Student: How does a nanobody grip a site that mixes greasy helical side chains, a strand's backbone and scattered charges? The target is sulfurtransferase complex subunit TusB from a Candidatus Bathyarchaeota archaeon.

Target sequence: MNILGGVFLTDLLYFVTEKDPACITLASAHKNVDVGICLLQDAVYLGVQRQKDGAFNAAVKSGIPIYAAKRDVNLRGLEKLINSEIKLLDYSEIIDLVIKYNRVINM

Starting nanobody: QVQLVESGGGSVQAGGSLRLSCAASGRTSSILMVAWFRQAPGKERENVAVITWDDGGTYYAESVKGRFTISRDNAKNTVYLQMNSLKPEDTAVYYCAALAIEGETEYGQILRLYWGQGTQVTVSS

Folding the sequences together gives this model.
């Protein structure tokens, strides 16, 4: 929801490093905050999980942007398996993403 | 907190080389990655290179690949940007920035990007 002044109080980016869907659920639980999720390391496996009413699918349906480190996806051989809703970023692009968010939390 | 001081800027002719340094002090153990940015007159600031603190992974903007090298001296908490084959379009103020842990919450570690003051690089034809 937009607040007068054109910027909501927090734009919050979560770095998720563990292959635990509860991390996605927690990151997605915020209200009235523009949240983004960046999957790093083993968390990239969360972007390959099976079709169901899971935390990942719920976050996507809520319009939460989900990013993943291209390096981590490639190192695990997941290039063809990663969900097309995920935007793959190199680390230069990840740093640019950090600049766009007011706060970044490493889970 | 983390403080960053850039040095090594200056004037050089096209085709020349410069080596920039970014000296980190303070809570340097909290640094996760360091990046070089540049801002040319009338342009937006752009990321040039990144180095990850733990494994030394490196990333470069397409415009500088093969010409610039980012590296780190662990003993000195210093990151370097070796700039070779310089072109007039490389003229800019160069900034280093460190992504580092600022604090903690019940949800995880708060990260912040800390900036240096910048160093001028001028490449003449």
């Amino acid at each position: 929801m937009n607040i007068l002044g054109g910027v909501f109080l927090t734009d919050l980016l979560y770095f998720v490093t563990e292959k635990d869907p509860a991390c996605i659920t927690l990151a997605s639980a915020h209200k009235n905050v523009d949240v983004g999720i960046c999957l790093l390391q083993d968390a990239v496996y969360l972007g390959v999980q099976r079709q169901k009413d899971g935390a990942f699918n719920a976050a996507v349906k809520s319009g939460i942007p989900i990013y993943a480190a291209k390096r981590d996806v490639n190192l695990r051989g997941l290039e063809k398996l990663i969900n097309s809703e995920i935007k793959l970023l190199d680390y230069s692009e990840i740093i640019d993403l950090v600049i766009k968010y007011n706060r970044v939390i490493n889970m | 907190q983390v403080q960053l001081v850039e040095s090594g800027g200056g004037s050089v002719q096209a085709g020349g080389s410069l080596r920039l340094s970014c000296a980190a002090s303070g809570r340097t153990s909290s640094i996760l990655m360091v990046a070089w940015f540049r801002q040319a007159p009338g342009k937006e600031r752009e990321n040039v290179a990144v180095i990850t603190w733990d494994d030394g992974g490196t990333y470069y903007a397409e415009s500088v690949k093969g010409r610039f090298t980012i590296s780190r001296d662990n003993a000195k908490n210093t990151v370097y940007l070796q700039m070779n084959s310089l072109k007039p379009e490389d003229t800019a103020v160069y900034y280093c920035a460190a992504l580092a842990i600022e604090g903690e919450t019940e949800y995880g570690q708060i990260l912040r990007l800390y900036w240096g003051q910048g160093t001028q690089v001028t490449v003449s034809s």

Tutor: Greasy side chains need covering, while buried polar groups need partners. All structures and binding changes here are computed, not measured. Numbering is sequential along each chain, and mutations always refer to the binder.

Student: The first candidate has D55S and L99A. In CDR2, D55 forms a salt bridge with target R71; in CDR3, L99 packs on target I95 and V98. What happens?

Tutor: It ranks far worse than the start and has no reliable pose. Losing a charge pair and trimming a hydrophobic side chain could each contribute.

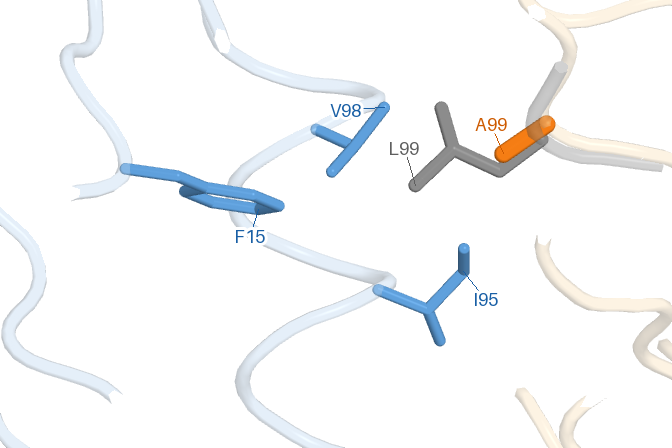
L99A beside target F15, I95 and V98, with the old side chain gray, the new one orange and the target blue. These views use one predicted model apiece and draw its polar contacts as dashes; only those that persist from model to model count as bonds in the text.

Student: What about T52N with Q109E? T52, in CDR2, rests on target Y91, and Q109, in CDR3, hydrogen-bonds to target N106, including backbone to backbone.

Tutor: This ranks better, and both mutations carry forward. N52 adds a hydrogen bond to Y91, while E109 keeps the bonds to N106. Binder Y59 gains target S92, though binder M33 and W115 lose their helix contacts. The amide's new bond may help, but the pair shares the credit.

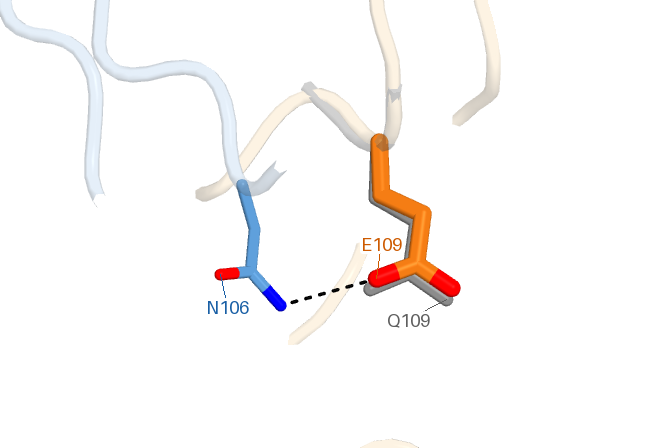
Q109E beside target N106.

Student: And V50I with Y59H, both in CDR2? V50 touches target Y91 and I95, and Y59 lies against target D90, Y91 and S92.

Tutor: By the score, it is inferior to the best design so far. H59 adds a hydrogen bond to D90, I50 trades I95 for S92, and binder M33 loses Y91. The new bond may not repay the lost hydrophobic packing.

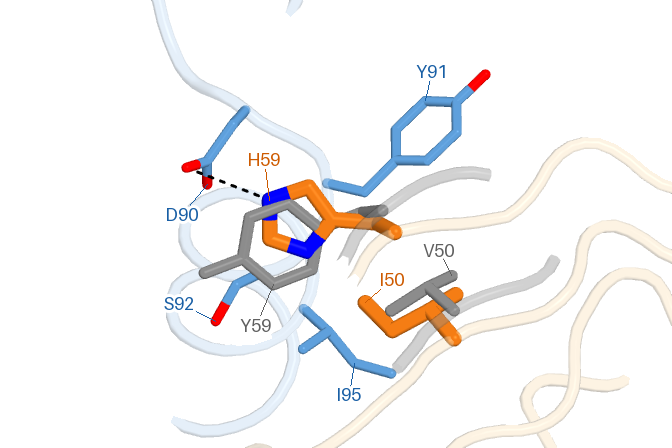
Y59H and V50I with target D90, Y91, S92 and I95.

Student: In CDR3, G108 grazes target I105 and N106, and L113 packs on target I99. How do G108N and L113M fare?

Tutor: They rank far worse, with no dependable placement of the binder. The loop may need glycine's flexibility, or methionine may fit I99 less well than branched leucine.

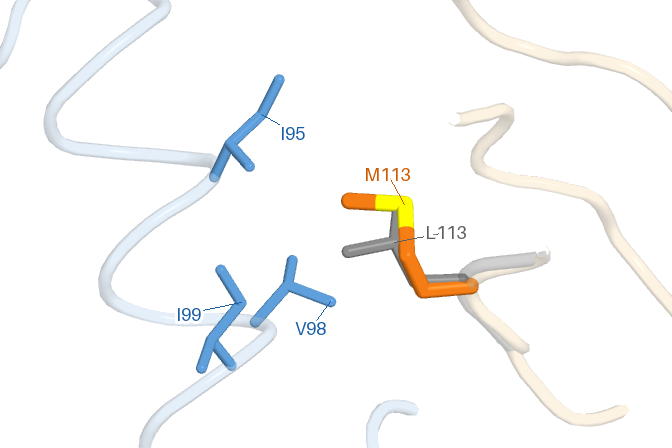
L113M, laid onto the earlier design's pose, with target I95, V98 and I99.

Student: Suppose we take A35W and G57Q. A35, in CDR1, just brushes target I95, and G57, in CDR2, is similarly close to target R71 and Y91.

Tutor: The result is far inferior by the score. W35 packs on I95, Q57 on R71, and binder L113 gains helix contacts, but binder V50 loses I95 and Y59 loses target S92. The added bulk may disturb neighbors that already fit.

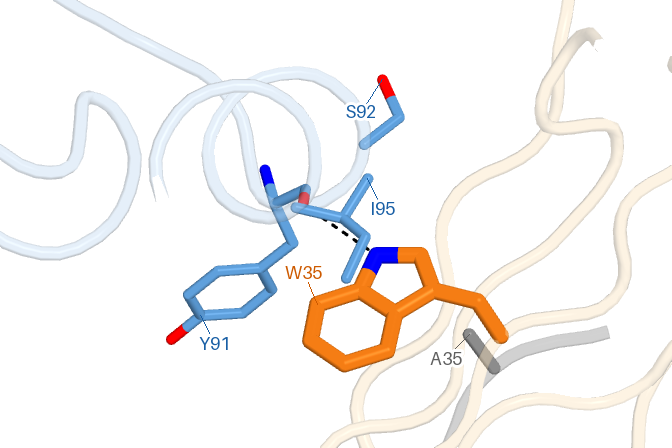
A35W with target Y91, S92 and I95.

Student: What of M33F and Y107M? M33, in CDR1, touches target Y91, and Y107, in CDR3, touches target H30.

Tutor: That candidate is superior by the score and becomes the best design so far. F33 covers Y91 and target I95, which binder V50 gives up. Binder M107 settles against target Y14 and L26. A broad ring and a flexible nonpolar chain plausibly suit these hydrophobic surfaces, though their separate effects are unknown.

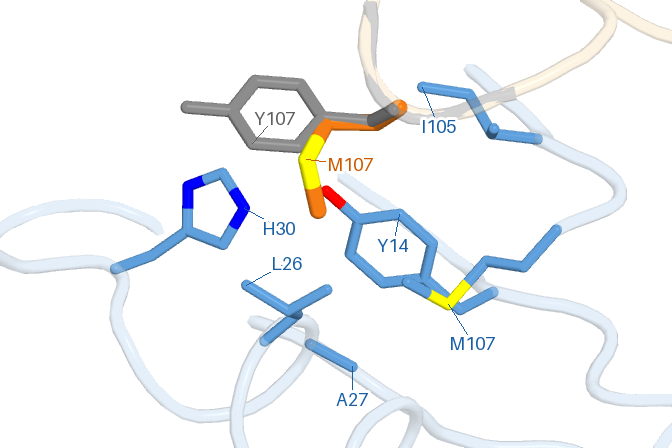
Y107M with target Y14, L26, A27, H30, I105 and M107.

Student: How about G57D and L99F? G57 has only glancing contact with target R71 and Y91, while L99 now sits on target F15 and V98.

Tutor: The pair ranks far worse and yields no trustworthy pose. Aspartate might look suited to R71, but the glycine position may not tolerate a side chain, or phenylalanine may fit leucine's space poorly.

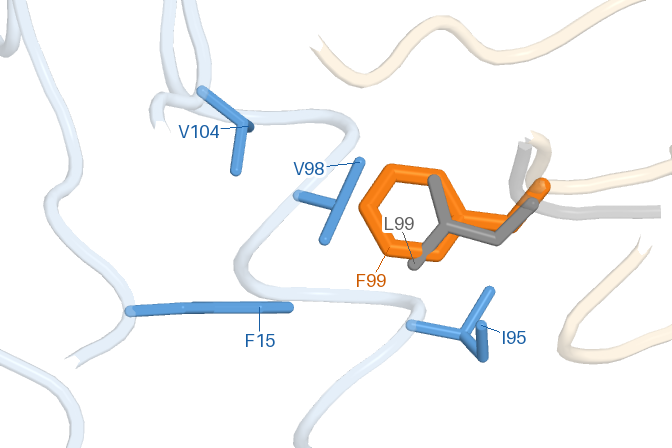
L99F with target F15, I95, V98 and V104.

Student: Then L99R with L111T? L99 contacts target F15 and V98. L111, in CDR3, packs on target F15, V104 and N106 and pairs its backbone with V104.

Tutor: It ranks worse, and the pose shifts. R99 hydrogen-bonds to the backbone of target V98, Y101 and N102. T111 keeps the backbone pairing and adds a side-chain bond to V104's backbone, and binder E102 forms a salt bridge with target R103. But both mutated positions leave F15, and binder N47 loses its bond to target S92. The polar gains probably cannot replace that hydrophobic cover.

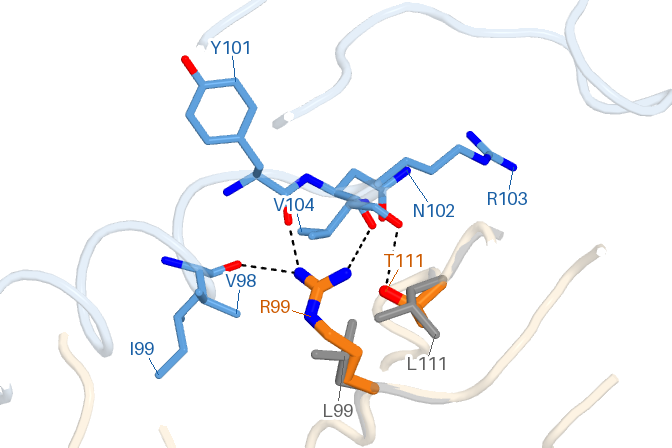
L99R and L111T, with the old binder laid onto the new pose, beside target V98, I99, Y101, N102, R103 and V104.

Student: What do F33I and Y59P do? F33 lies on target Y91 and I95, and Y59 spans target D90 through S92.

Tutor: By the score they are far inferior, and the pose is uncertain. Both remove rings from around Y91, and proline, which lacks a backbone NH, may also distort the binder's strand.

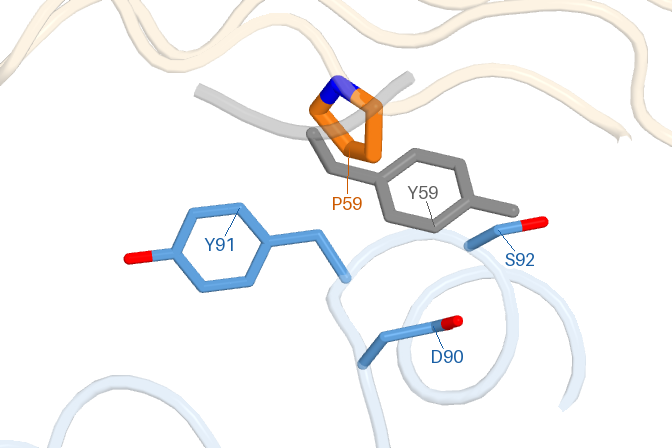
Y59P with target D90, Y91 and S92.

Student: Consider T58A and G108V. T58, in CDR2, skims target Y91, and G108 skims target I105 and N106.

Tutor: This one ranks worse. A58 has no steady contact. V108 packs on target I105 and M107, and binder V50 regains target I95, but the binder's own M107 loses target Y14 and L26. A side chain at 108 may reshape the loop at its neighbor's expense.

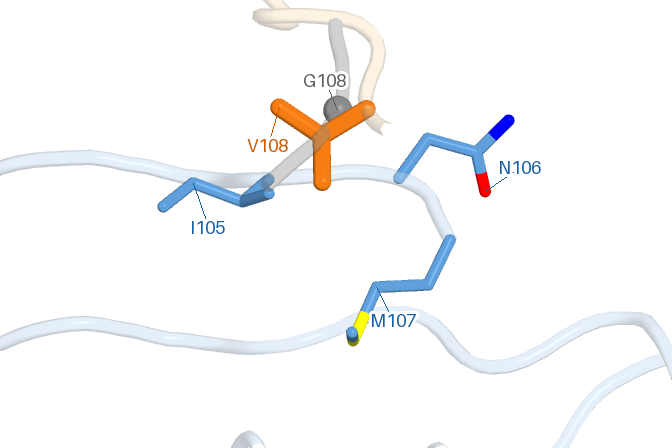
G108V with target I105, N106 and M107.

Student: And G57N with L99W? Again, G57 is at the fringe of target R71 and Y91, and L99 rests on target F15 and V98.

Tutor: It is far inferior by the score, with no convincing pose. Tryptophan may be too large, although the glycine replacement could equally be responsible.

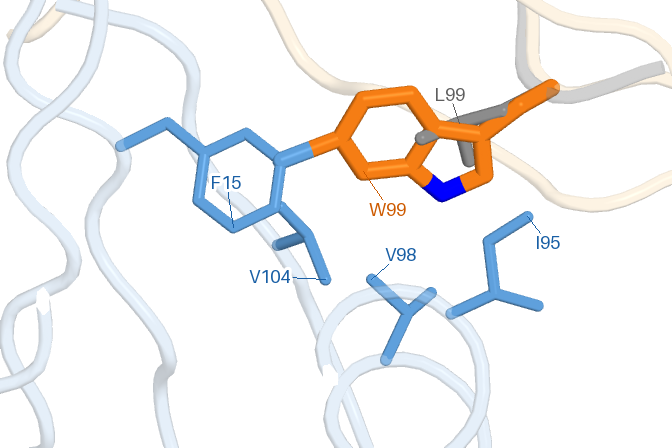
L99W with target F15, I95, V98 and V104.

Student: How does F33L with L99D come out? F33 covers target Y91 and I95, and L99 covers target F15 and V98.

Tutor: The candidate ranks far worse and cannot be placed with confidence. Burying a carboxylate against nonpolar side chains is usually costly, and leucine offers Y91 no ring.

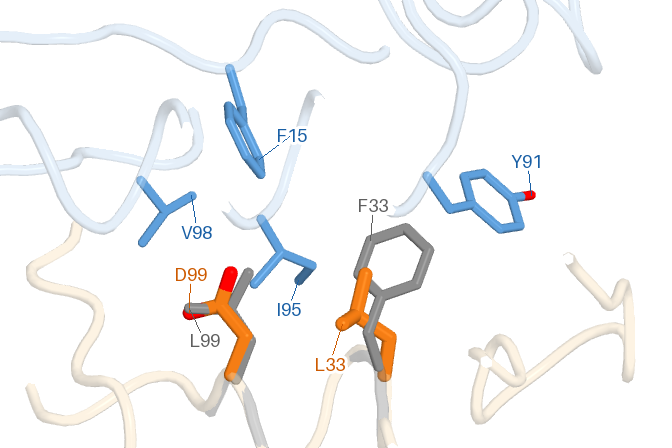
F33L and L99D, laid onto the earlier design's pose, with target F15, Y91, I95 and V98.

Student: What about I101T and R112N in CDR3? Neither old residue steadily touches the target.

Tutor: Together they rank better and join the best design so far. Neither new residue makes steady contact, and binder E109 loses a hydrogen bond to target N106 while keeping its backbone pairing. The contacts do not explain the gain.

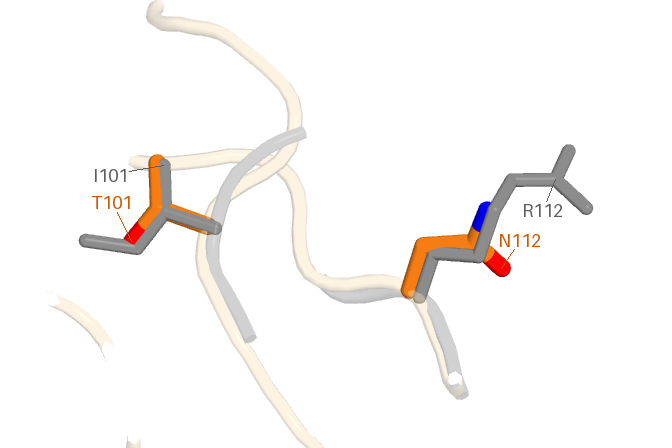
I101T and R112N, with no target residue close enough to be drawn.

Student: Take F33H and L111I. F33 now touches just target Y91, while L111 packs on target F15, V104 and N106, with its backbone bonded to V104.

Tutor: The score makes this far inferior. Both new residues keep those contacts, yet binder N52 loses Y91 and binder L99 loses F15. A more polar ring or a differently branched side chain may unsettle the neighbors.

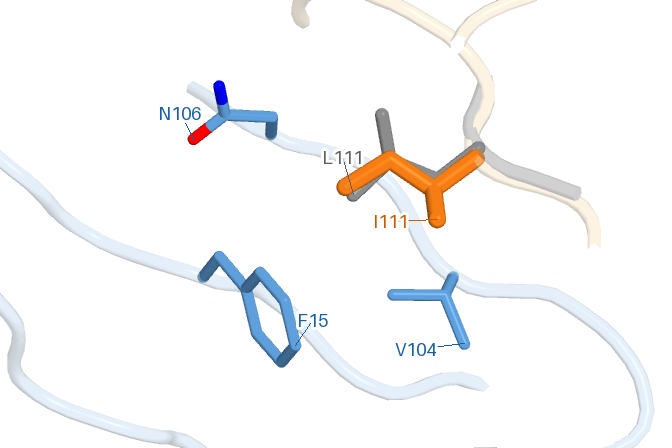
L111I with target F15, V104 and N106.

Student: What if D55S comes with G108S? D55 has its salt bridge to target R71, and G108 lightly touches target I105, N106 and M107.

Tutor: That ranks far worse. The salt bridge goes, S55 only grazes target Y91, and S108 has no steady contact. Binder F33 regains target I95, but binder N52 loses its hydrogen bond and binder M107 leaves target Y14 and L26. Both loops seem to lose anchors.

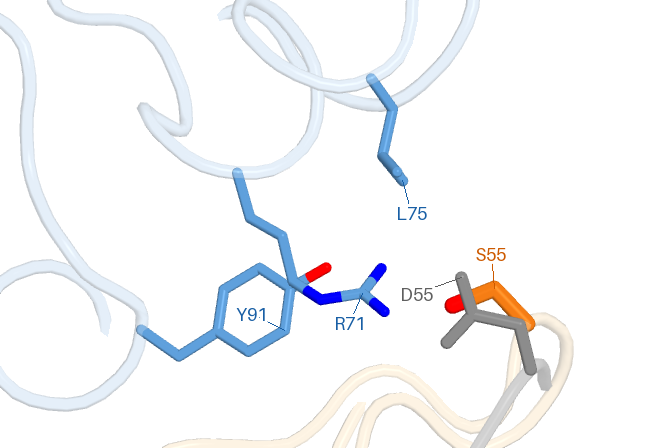
D55S with target R71, L75 and Y91.

Student: And G108Y with E109Q? G108 brushes target I105, N106 and M107, and E109 pairs backbones with N106.

Tutor: It is far inferior by the score. Q109 keeps the pairing and Y108 packs on I105, but binder M107 again loses target Y14 and L26. The same loss accompanies valine and serine at 108, which suggests that glycine helps the loop position that methionine.

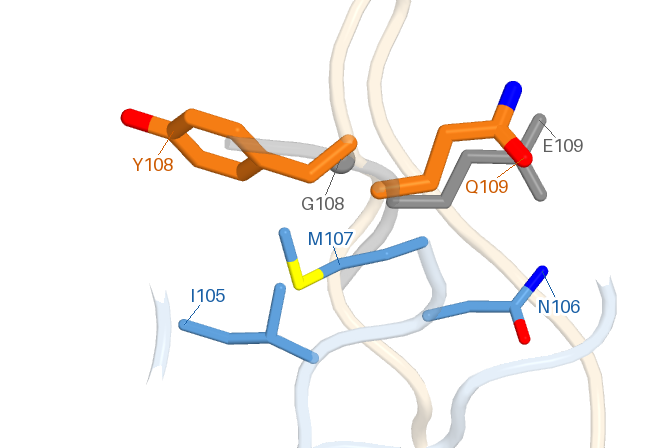
E109Q and G108Y with target I105, N106 and M107.

Student: How do T105I and I110Y fare in CDR3? Binder T105 is in light contact with target I105, and binder I110 with target R103 and V104.

Tutor: They rank worse. The new isoleucine packs on target I105, while Y110 packs on target R103 and I105 and hydrogen-bonds to R103. These added contacts leave the decline unexplained.

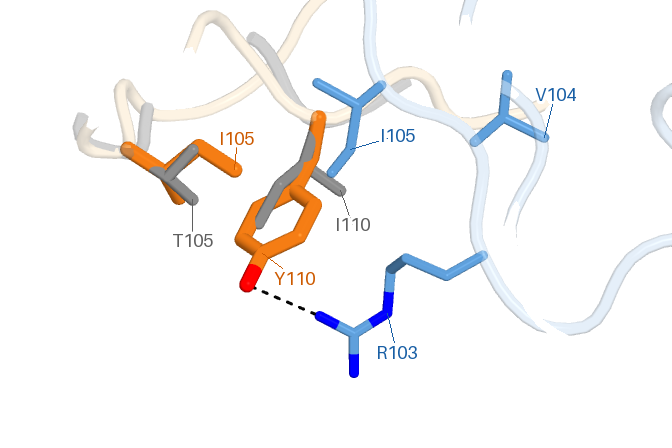
I110Y and T105I with target R103, V104 and I105.

Student: Which design is best overall?

Tutor: The one carrying M33F, T52N, I101T, Y107M, Q109E and R112N. It ranks far better than the start, and its predicted interface is confident.

Final sequence: QVQLVESGGGSVQAGGSLRLSCAASGRTSSILFVAWFRQAPGKERENVAVINWDDGGTYYAESVKGRFTISRDNAKNTVYLQMNSLKPEDTAVYYCAALATEGETEMGEILNLYWGQGTQVTVSS

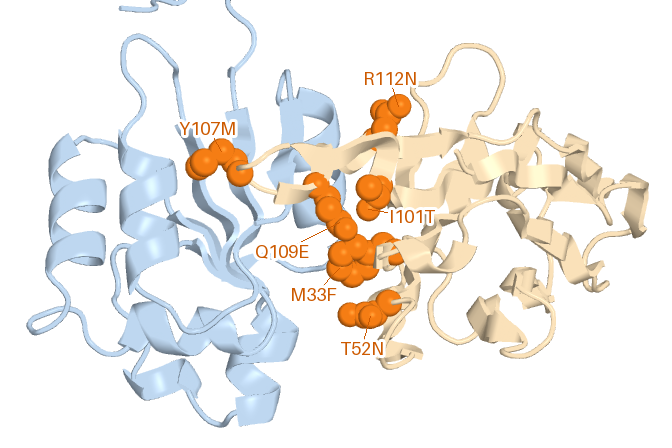
The whole final complex, with the target pale blue, the binder pale orange and side chains that differ from the start as orange spheres.

Student: So what does this target want from a binder?

Tutor: The predictions favor hydrophobic cover edged with polar partners, though paired mutations leave individual roles uncertain. Binder L32, L99 and L111 cover target F15, with L99 also reaching V98. Binder F37 and L113 meet target I95 and I99, and a flexible methionine at binder 107 suits target Y14 and L26. Around target Y91, the favored binder has rings at 33 and 59, valine at 50 and a hydrogen-bonding amide at 52. Binder N47 bonds to target S92, an acid at binder 55 pairs with target R71, and the backbones of binder 109 and 111 pair with target N106 and V104.

The predictions argue against replacing the binder's glycines at 57 and 108, putting smaller, aromatic or charged residues at 99, or adding bulk simply to make more contacts.